Engineer: The target is a thioesterase from Actinomycetes, with this sequence: MTTATWPTIDDVSGLGTALSLVAPPEFEDGNGHVNVGHYYRLHMEAADAAFTALGFDEAYRDRTGHSVFSVEHHIRFHDESLVGDELSVHLRILGVAPKAIHGLTVVVNRSRGTIANTLEFLELHVDLTSRRTTPMPDDLTALLHDRVREHEALPWSLPLAGPMGVR

The starting design is an 89-residue minibinder: MLRRILNIPIRYDGYDYTFDIDAVLDGNELVITVILEDEDGEPIKIVWIAHAAPDATEEEKRRFFERKVREILEFLDGLIELFMGPRRR

Modelled complex:
Amino acid sequence: MTTATWPTIDDVSGLGTALSLVAPPEFEDGNGHVNVGHYYRLHMEAADAAFTALGFDEAYRDRTGHSVFSVEHHIRFHDESLVGDELSVHLRILGVAPKAIHGLTVVVNRSRGTIANTLEFLELHVDLTSRRTTPMPDDLTALLHDRVREHEALPWSLPLAGPMGVR
Amino acid sequence: MLRRILNIPIRYDGYDYTFDIDAVLDGNELVITVILEDEDGEPIKIVWIAHAAPDATEEEKRRFFERKVREILEFLDGLIELFMGPRRR
């Protein structure tokens, strides 16, 4: 029998940091707690920053006519955060196939020592003209596979949907 | 158990979208499943998972449920922008 242990915020920081901020006043909706929509935007902003750094930027889209689009998200609200809390967002790449990327973004509340929010996603690589999936270039696919191996070596896990993923 | 099923058509930025929403609070676990469709594209699935306090009363659970459903309904245009904006650009 095996049980997964909940990672510490230091464990998650082993992924590197895609986004770091202090939760500003506009994040709350009347109670001082970070609103659910702002968590969602944090996840998306962090993923965009991380994928841009991997090479999915405007130049890539202009040169190839290709981009990545989300087709499925599972967002889990684990702990609340307050305005003024220090937050960071981290990306774990869980799997890669020629036309798809499976990943997880994790919002860490550094002020409280919690994992506040997680978003598991499935992205498809798409030709923008035909609107059909198309394989990523070999060099980008190889880079993503290297990132998967690096992230798989980390000795922790967080809840996942189970059926979501690449084969 | 509390449940809400909604079908919401939205016209946004010249396109028609449909949200199919199935929200279920069972025990203290809330799962809201959203299927977003446009006229041509493959459906997009969005699932929100949250928990009411373990010691919440039935009335506190009802208020929690209604609040969370309202939050996602208020964010539908945001979901369109996040998922469909890049596809249309």

Where do they meet?

Analyst: Binder strand 4 pairs with a target strand, its K45, V47 and I49 making backbone hydrogen bonds to target V71, H73, I75 and F77. Alongside, binder W48 and helix 1 cover a helical patch around target V36, Y40 and M44. All structures and outcomes here are computed, so rankings reflect predicted interfaces, not measured affinities.

Engineer: The first candidate changes K to G at position 45 and R to Q at position 88. Binder K45 forms a salt bridge with target E72, while loop residue R88 grazes target R131. How does it fare?

Analyst: It is far inferior by the score, so the start remains the current lead. G45 loses target E72 and the backbone bond to V71, and Q88 makes no lasting contact. Glycine's flexibility may loosen the strand pairing, though the substitutions are not separated.

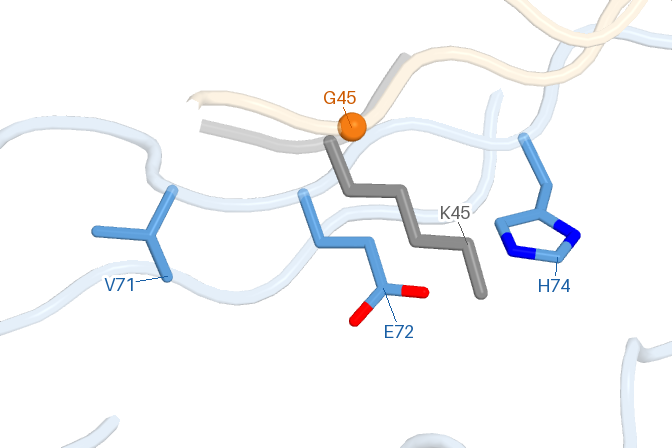
K to G at position 45, with the old side chain gray, the new residue orange, and target V71, E72 and H74 blue. Each close-up shows one of several predicted models, with close polar atoms joined by dashes; the discussion ignores those that don't recur across predictions.

Engineer: What about L to F at position 82, where helix 1 rests on target Y40 and M44?

Analyst: The score is about level, and the leucine stays. F82 also reaches target R41, to no evident benefit.

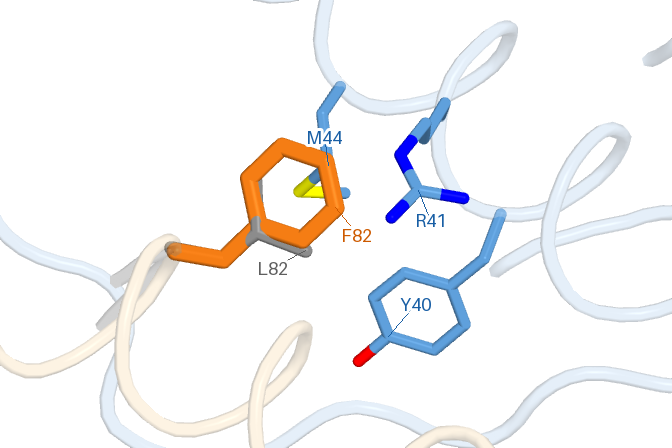
L to F at position 82, beside target Y40, R41 and M44.

Engineer: And I to V at position 44, a strand residue lying against target V71?

Analyst: That ties with the current lead and is not kept. Valine still meets V71, so the extra carbon seems dispensable in this setting.

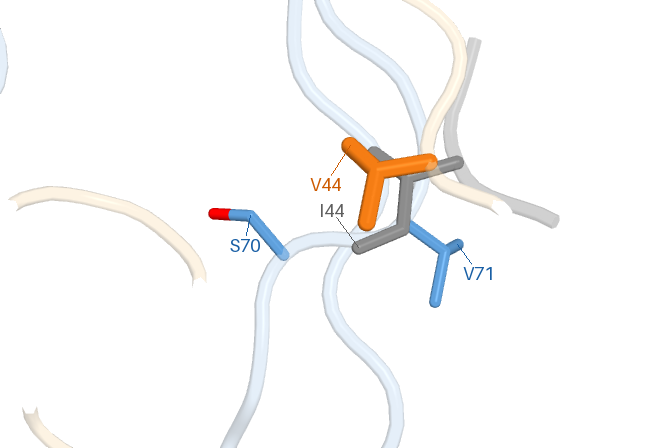
I to V at position 44, with target S70 and V71.

Engineer: Next is P to S at position 43, in strand 4. The proline has no stable contact with the target.

Analyst: This candidate is superior by the score and becomes the current lead. Serine has none either, but binder E42 gains a salt bridge to target R131, I44 reaches target S70, and E71 hydrogen-bonds to the backbone of target V36. Removing proline's constraint probably lets the strand settle more favorably.

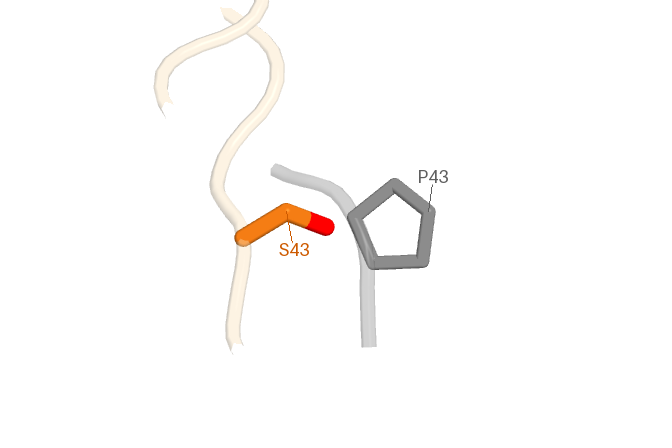
P to S at position 43, with no target residue near enough to draw.

Engineer: With S43 in place, what of I to V at position 44? The isoleucine now touches target S70 and V71.

Analyst: By the score it is inferior, so I44 stays. Valine holds V71 but misses S70, and binder E71 loses its hydrogen bond. The longer side chain apparently matters once S70 is within reach.

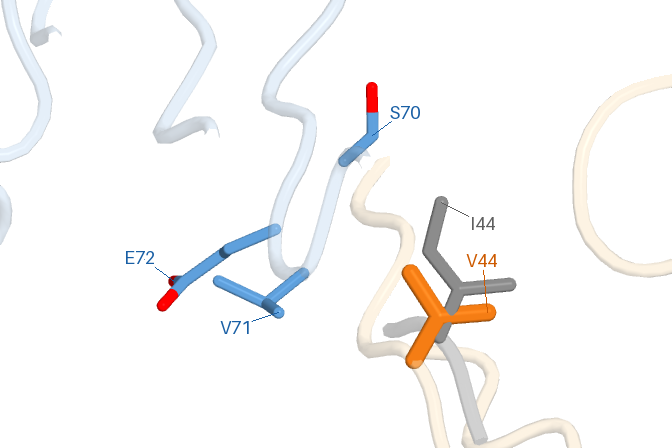
I to V at position 44, near target S70, V71 and E72.

Engineer: How about K to I at position 45? The lysine lies against target E72 and pairs with the backbone of V71 and H73.

Analyst: The two are comparable, and the current lead stands. Isoleucine preserves those contacts, suggesting that a residue suited to a strand matters more here than a positive charge.

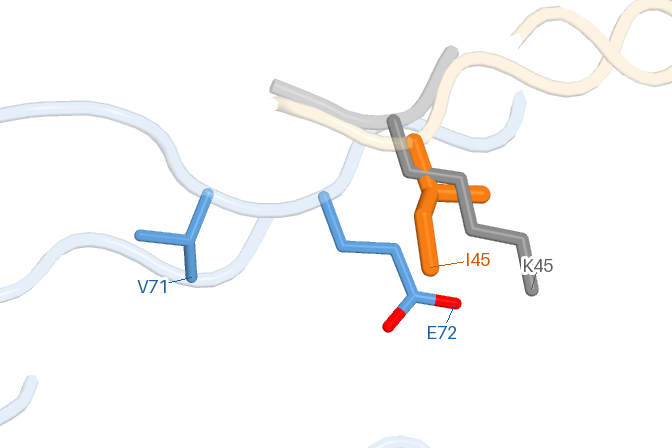
K to I at position 45, with target V71 and E72.

Engineer: In helix 1, take F to L at position 83. The ring contacts target Y40, M44, S70 and H73.

Analyst: Leucine is superior by the score and joins S43 in the current lead. It touches only Y40 and M44. The bulky ring may have fitted awkwardly between the target's helix and strand, though the contacts alone do not explain the gain.

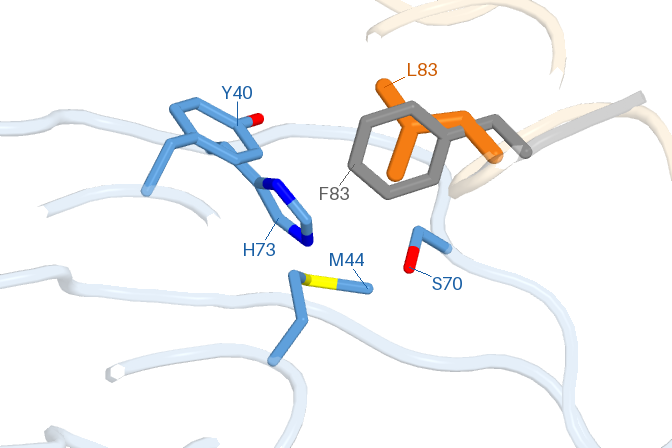
F to L at position 83, among target Y40, M44, S70 and H73.

Engineer: What does R to E at position 88 do? That loop arginine only brushes target R131.

Analyst: It leaves the score essentially unchanged and is not adopted. Glutamate finds no steady partner, so an opposite charge near R131 does not ensure a salt bridge.

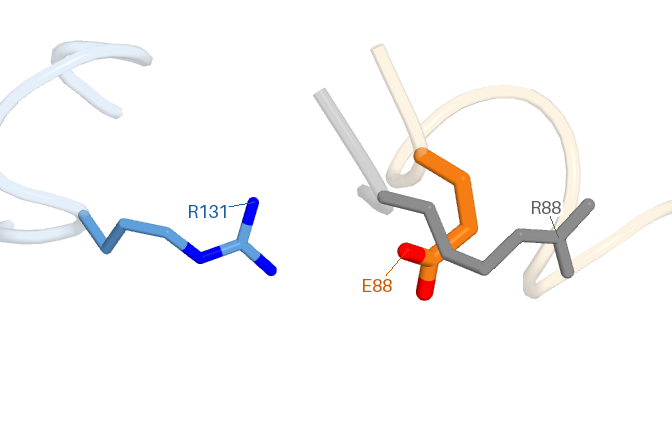
R to E at position 88, near target R131.

Engineer: Then I to P at position 46, where strand 4 leans on target Y40?

Analyst: The candidate is inferior by the score and is dropped. Proline still touches Y40, but binder I44 loses target H73. With a constrained backbone and no amide hydrogen, proline likely distorts the strand.

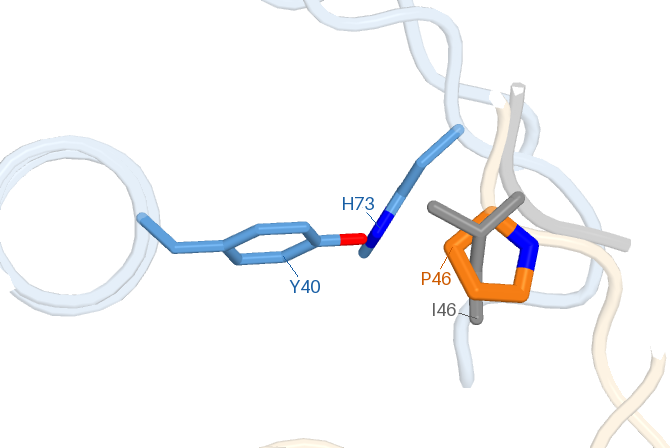
I to P at position 46, with target Y40 and H73.

Engineer: Consider L to F at position 82 with L to P at position 83. In the current lead, L82 meets target R41 and M44, and L83 meets Y40 and M44.

Analyst: The pair scores as inferior, so both leucines stay. F82 adds Y40, while P83 loses M44 and hardly reaches Y40. Since F82 alone is neutral in the starting design, proline disturbing the helix is the likelier cause.

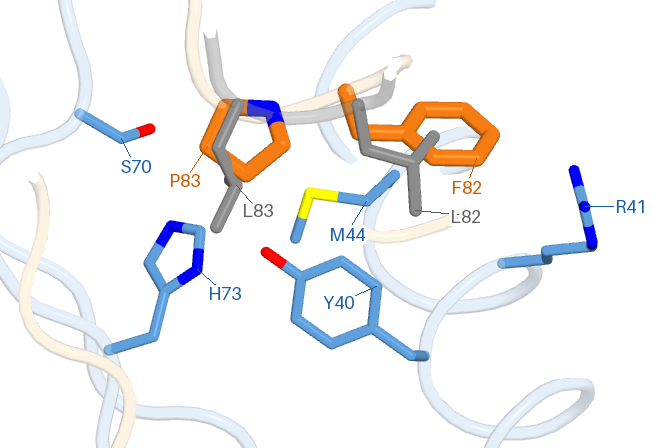
L to F at position 82 and L to P at position 83, with target Y40, R41, M44, S70 and H73.

Engineer: Another candidate combines I to M at position 49 and L to K at position 79. Strand residue I49 pairs with target I75 and F77 and touches R76; helix residue L79 sits on target Y40.

Analyst: By the score it is far inferior, and neither is kept. M49 retains its contacts, but K79 leaves Y40 and puts a positive charge near target R41. Lost hydrophobic packing and repulsion plausibly explain the drop, although methionine may contribute.

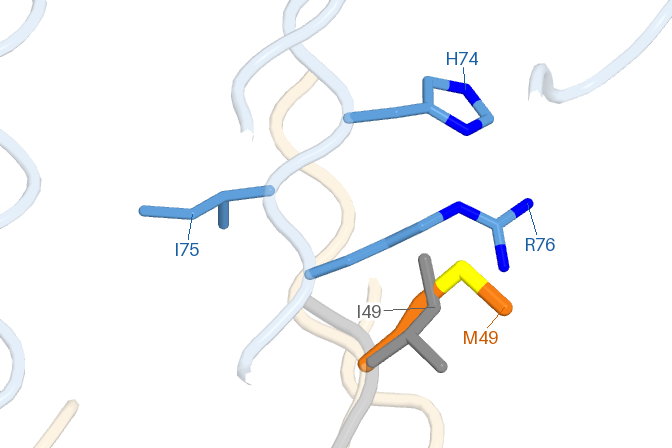
I to M at position 49, beside target H74, I75 and R76.

Engineer: What about L to K at position 82 with L to F at position 83? Both leucines touch target M44, with L82 also on R41 and L83 on Y40.

Analyst: That is inferior by the score, and the current lead holds. K82 keeps only M44, while F83 again extends to target S70 and H73. Restoring the ring undoes a favorable substitution, and lysine may be unwelcome near R41; their shares are unclear.

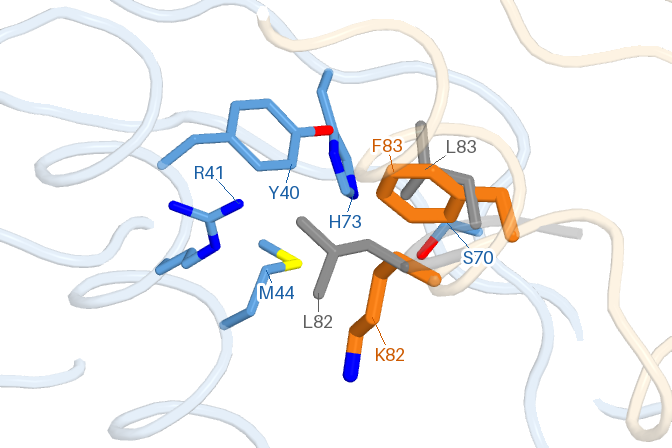
L to K at position 82 and L to F at position 83, with target Y40, R41, M44, S70 and H73.

Engineer: Now K to F at position 68 with L to Q at position 83, both in helix 1. K68 skims target V36, and L83 rests on Y40 and M44.

Analyst: Together they are superior by the score, and both enter the current lead. F68 nestles against target V36 and F77, Q83 hydrogen-bonds to target Y40, and binder R67 gains a salt bridge to target E80. Binder R87 loses its contacts. The ring may cover a hydrophobic patch while glutamine suits tyrosine's polar side, but neither can be credited alone.

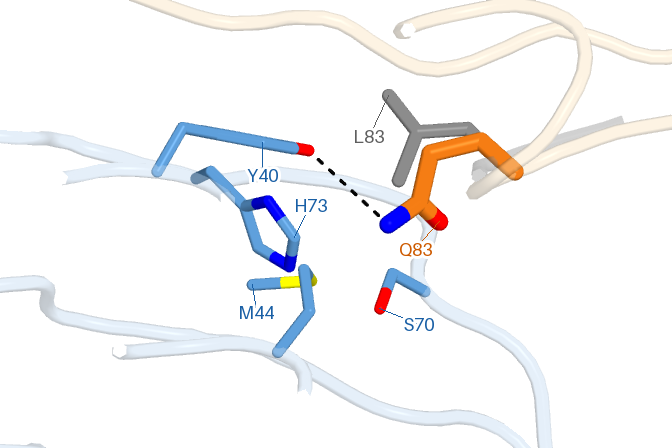
L to Q at position 83, among target Y40, M44, S70 and H73.

Engineer: How does I to V at position 46 compare? The isoleucine now contacts target Y40 and H73.

Analyst: It comes out about even, so I46 stays. Valine keeps both contacts and, unlike proline, favors a strand, which probably explains the tolerance.

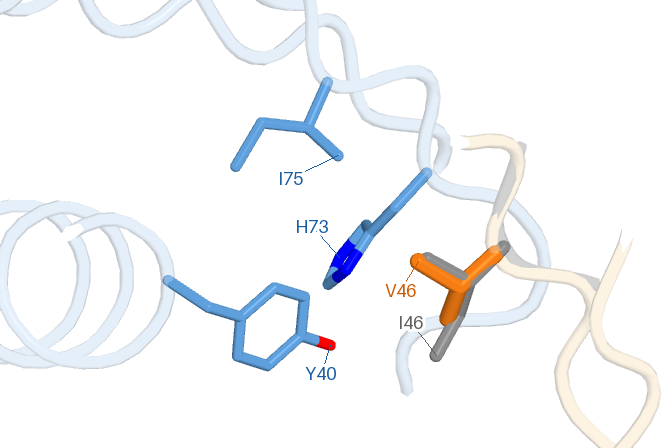
I to V at position 46, with target Y40, H73 and I75.

Engineer: And E to V at position 81, a helix residue in marginal contact with target R41?

Analyst: The score hardly moves, and E81 is retained. Valine makes no persistent contact, consistent with a peripheral position.

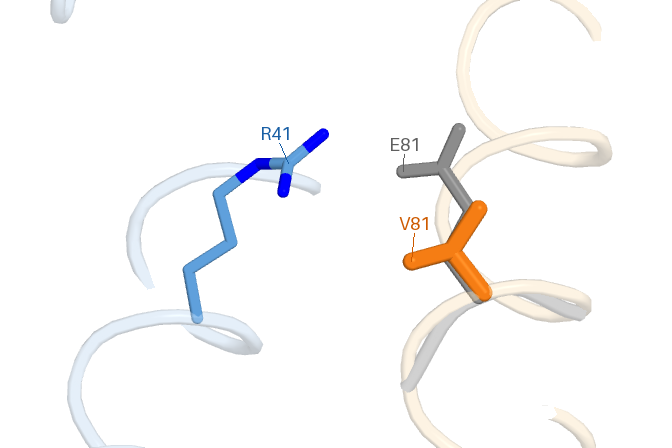
E to V at position 81, near target R41.

Engineer: What of E to M at position 71? This helix glutamate touches target N35 and V36 and bonds to the V36 backbone, but lies near negatively charged D29.

Analyst: It is on a par with the current lead and is not carried forward. Methionine keeps only the V36 packing, and binder R67 loses its salt bridge. Relief from repulsion may offset the lost contacts.

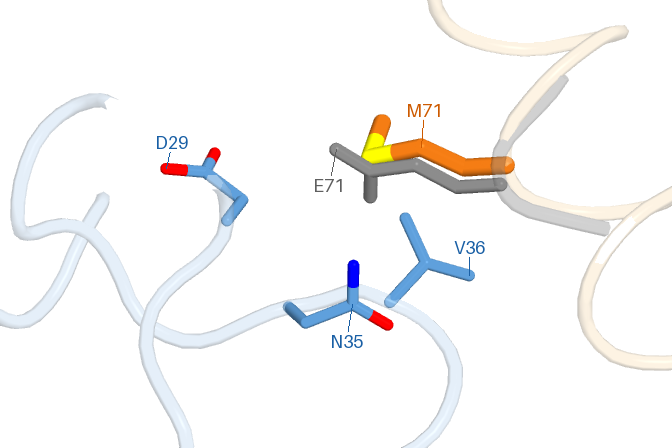
E to M at position 71, with target D29, N35 and V36.

Engineer: Which design ranks highest overall?

Analyst: The one carrying S43, F68 and Q83, which is far superior to the start by the score and has a confidently predicted interface: MLRRILNIPIRYDGYDYTFDIDAVLDGNELVITVILEDEDGESIKIVWIAHAAPDATEEEKRRFFERFVREILEFLDGLIELQMGPRRR

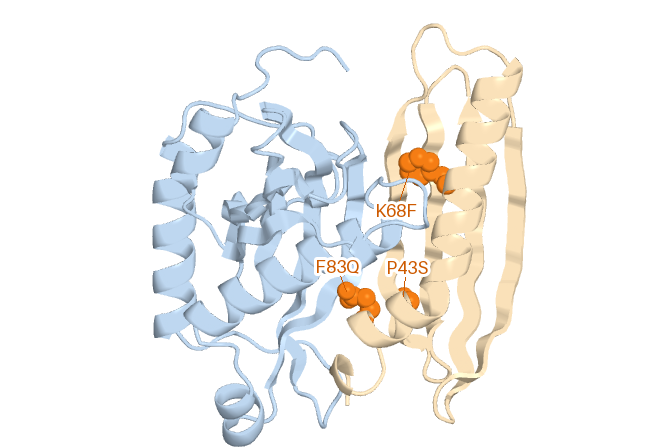
The whole final complex, with the target pale blue, the binder pale orange, and side chains that differ from the start as orange spheres.

Engineer: So what does this target want from a binder?

Analyst: The predictions favor a regular strand pairing through binder positions 45, 47 and 49, with isoleucine at 44, isoleucine or valine at 46, and serine over proline at 43. Position 45 accepts lysine or isoleucine. Hydrophobic binder residues W48, F75, L79 and L82 cover the surface around target Y40, though the first two are never varied. At 83, leucine is favored over phenylalanine, and glutamine ranks higher still when accompanied by phenylalanine at 68.

They disfavor proline at 46 and, judging from paired substitutions, glycine at 45, proline at 83, and lysine at 79 or 82 near target R41.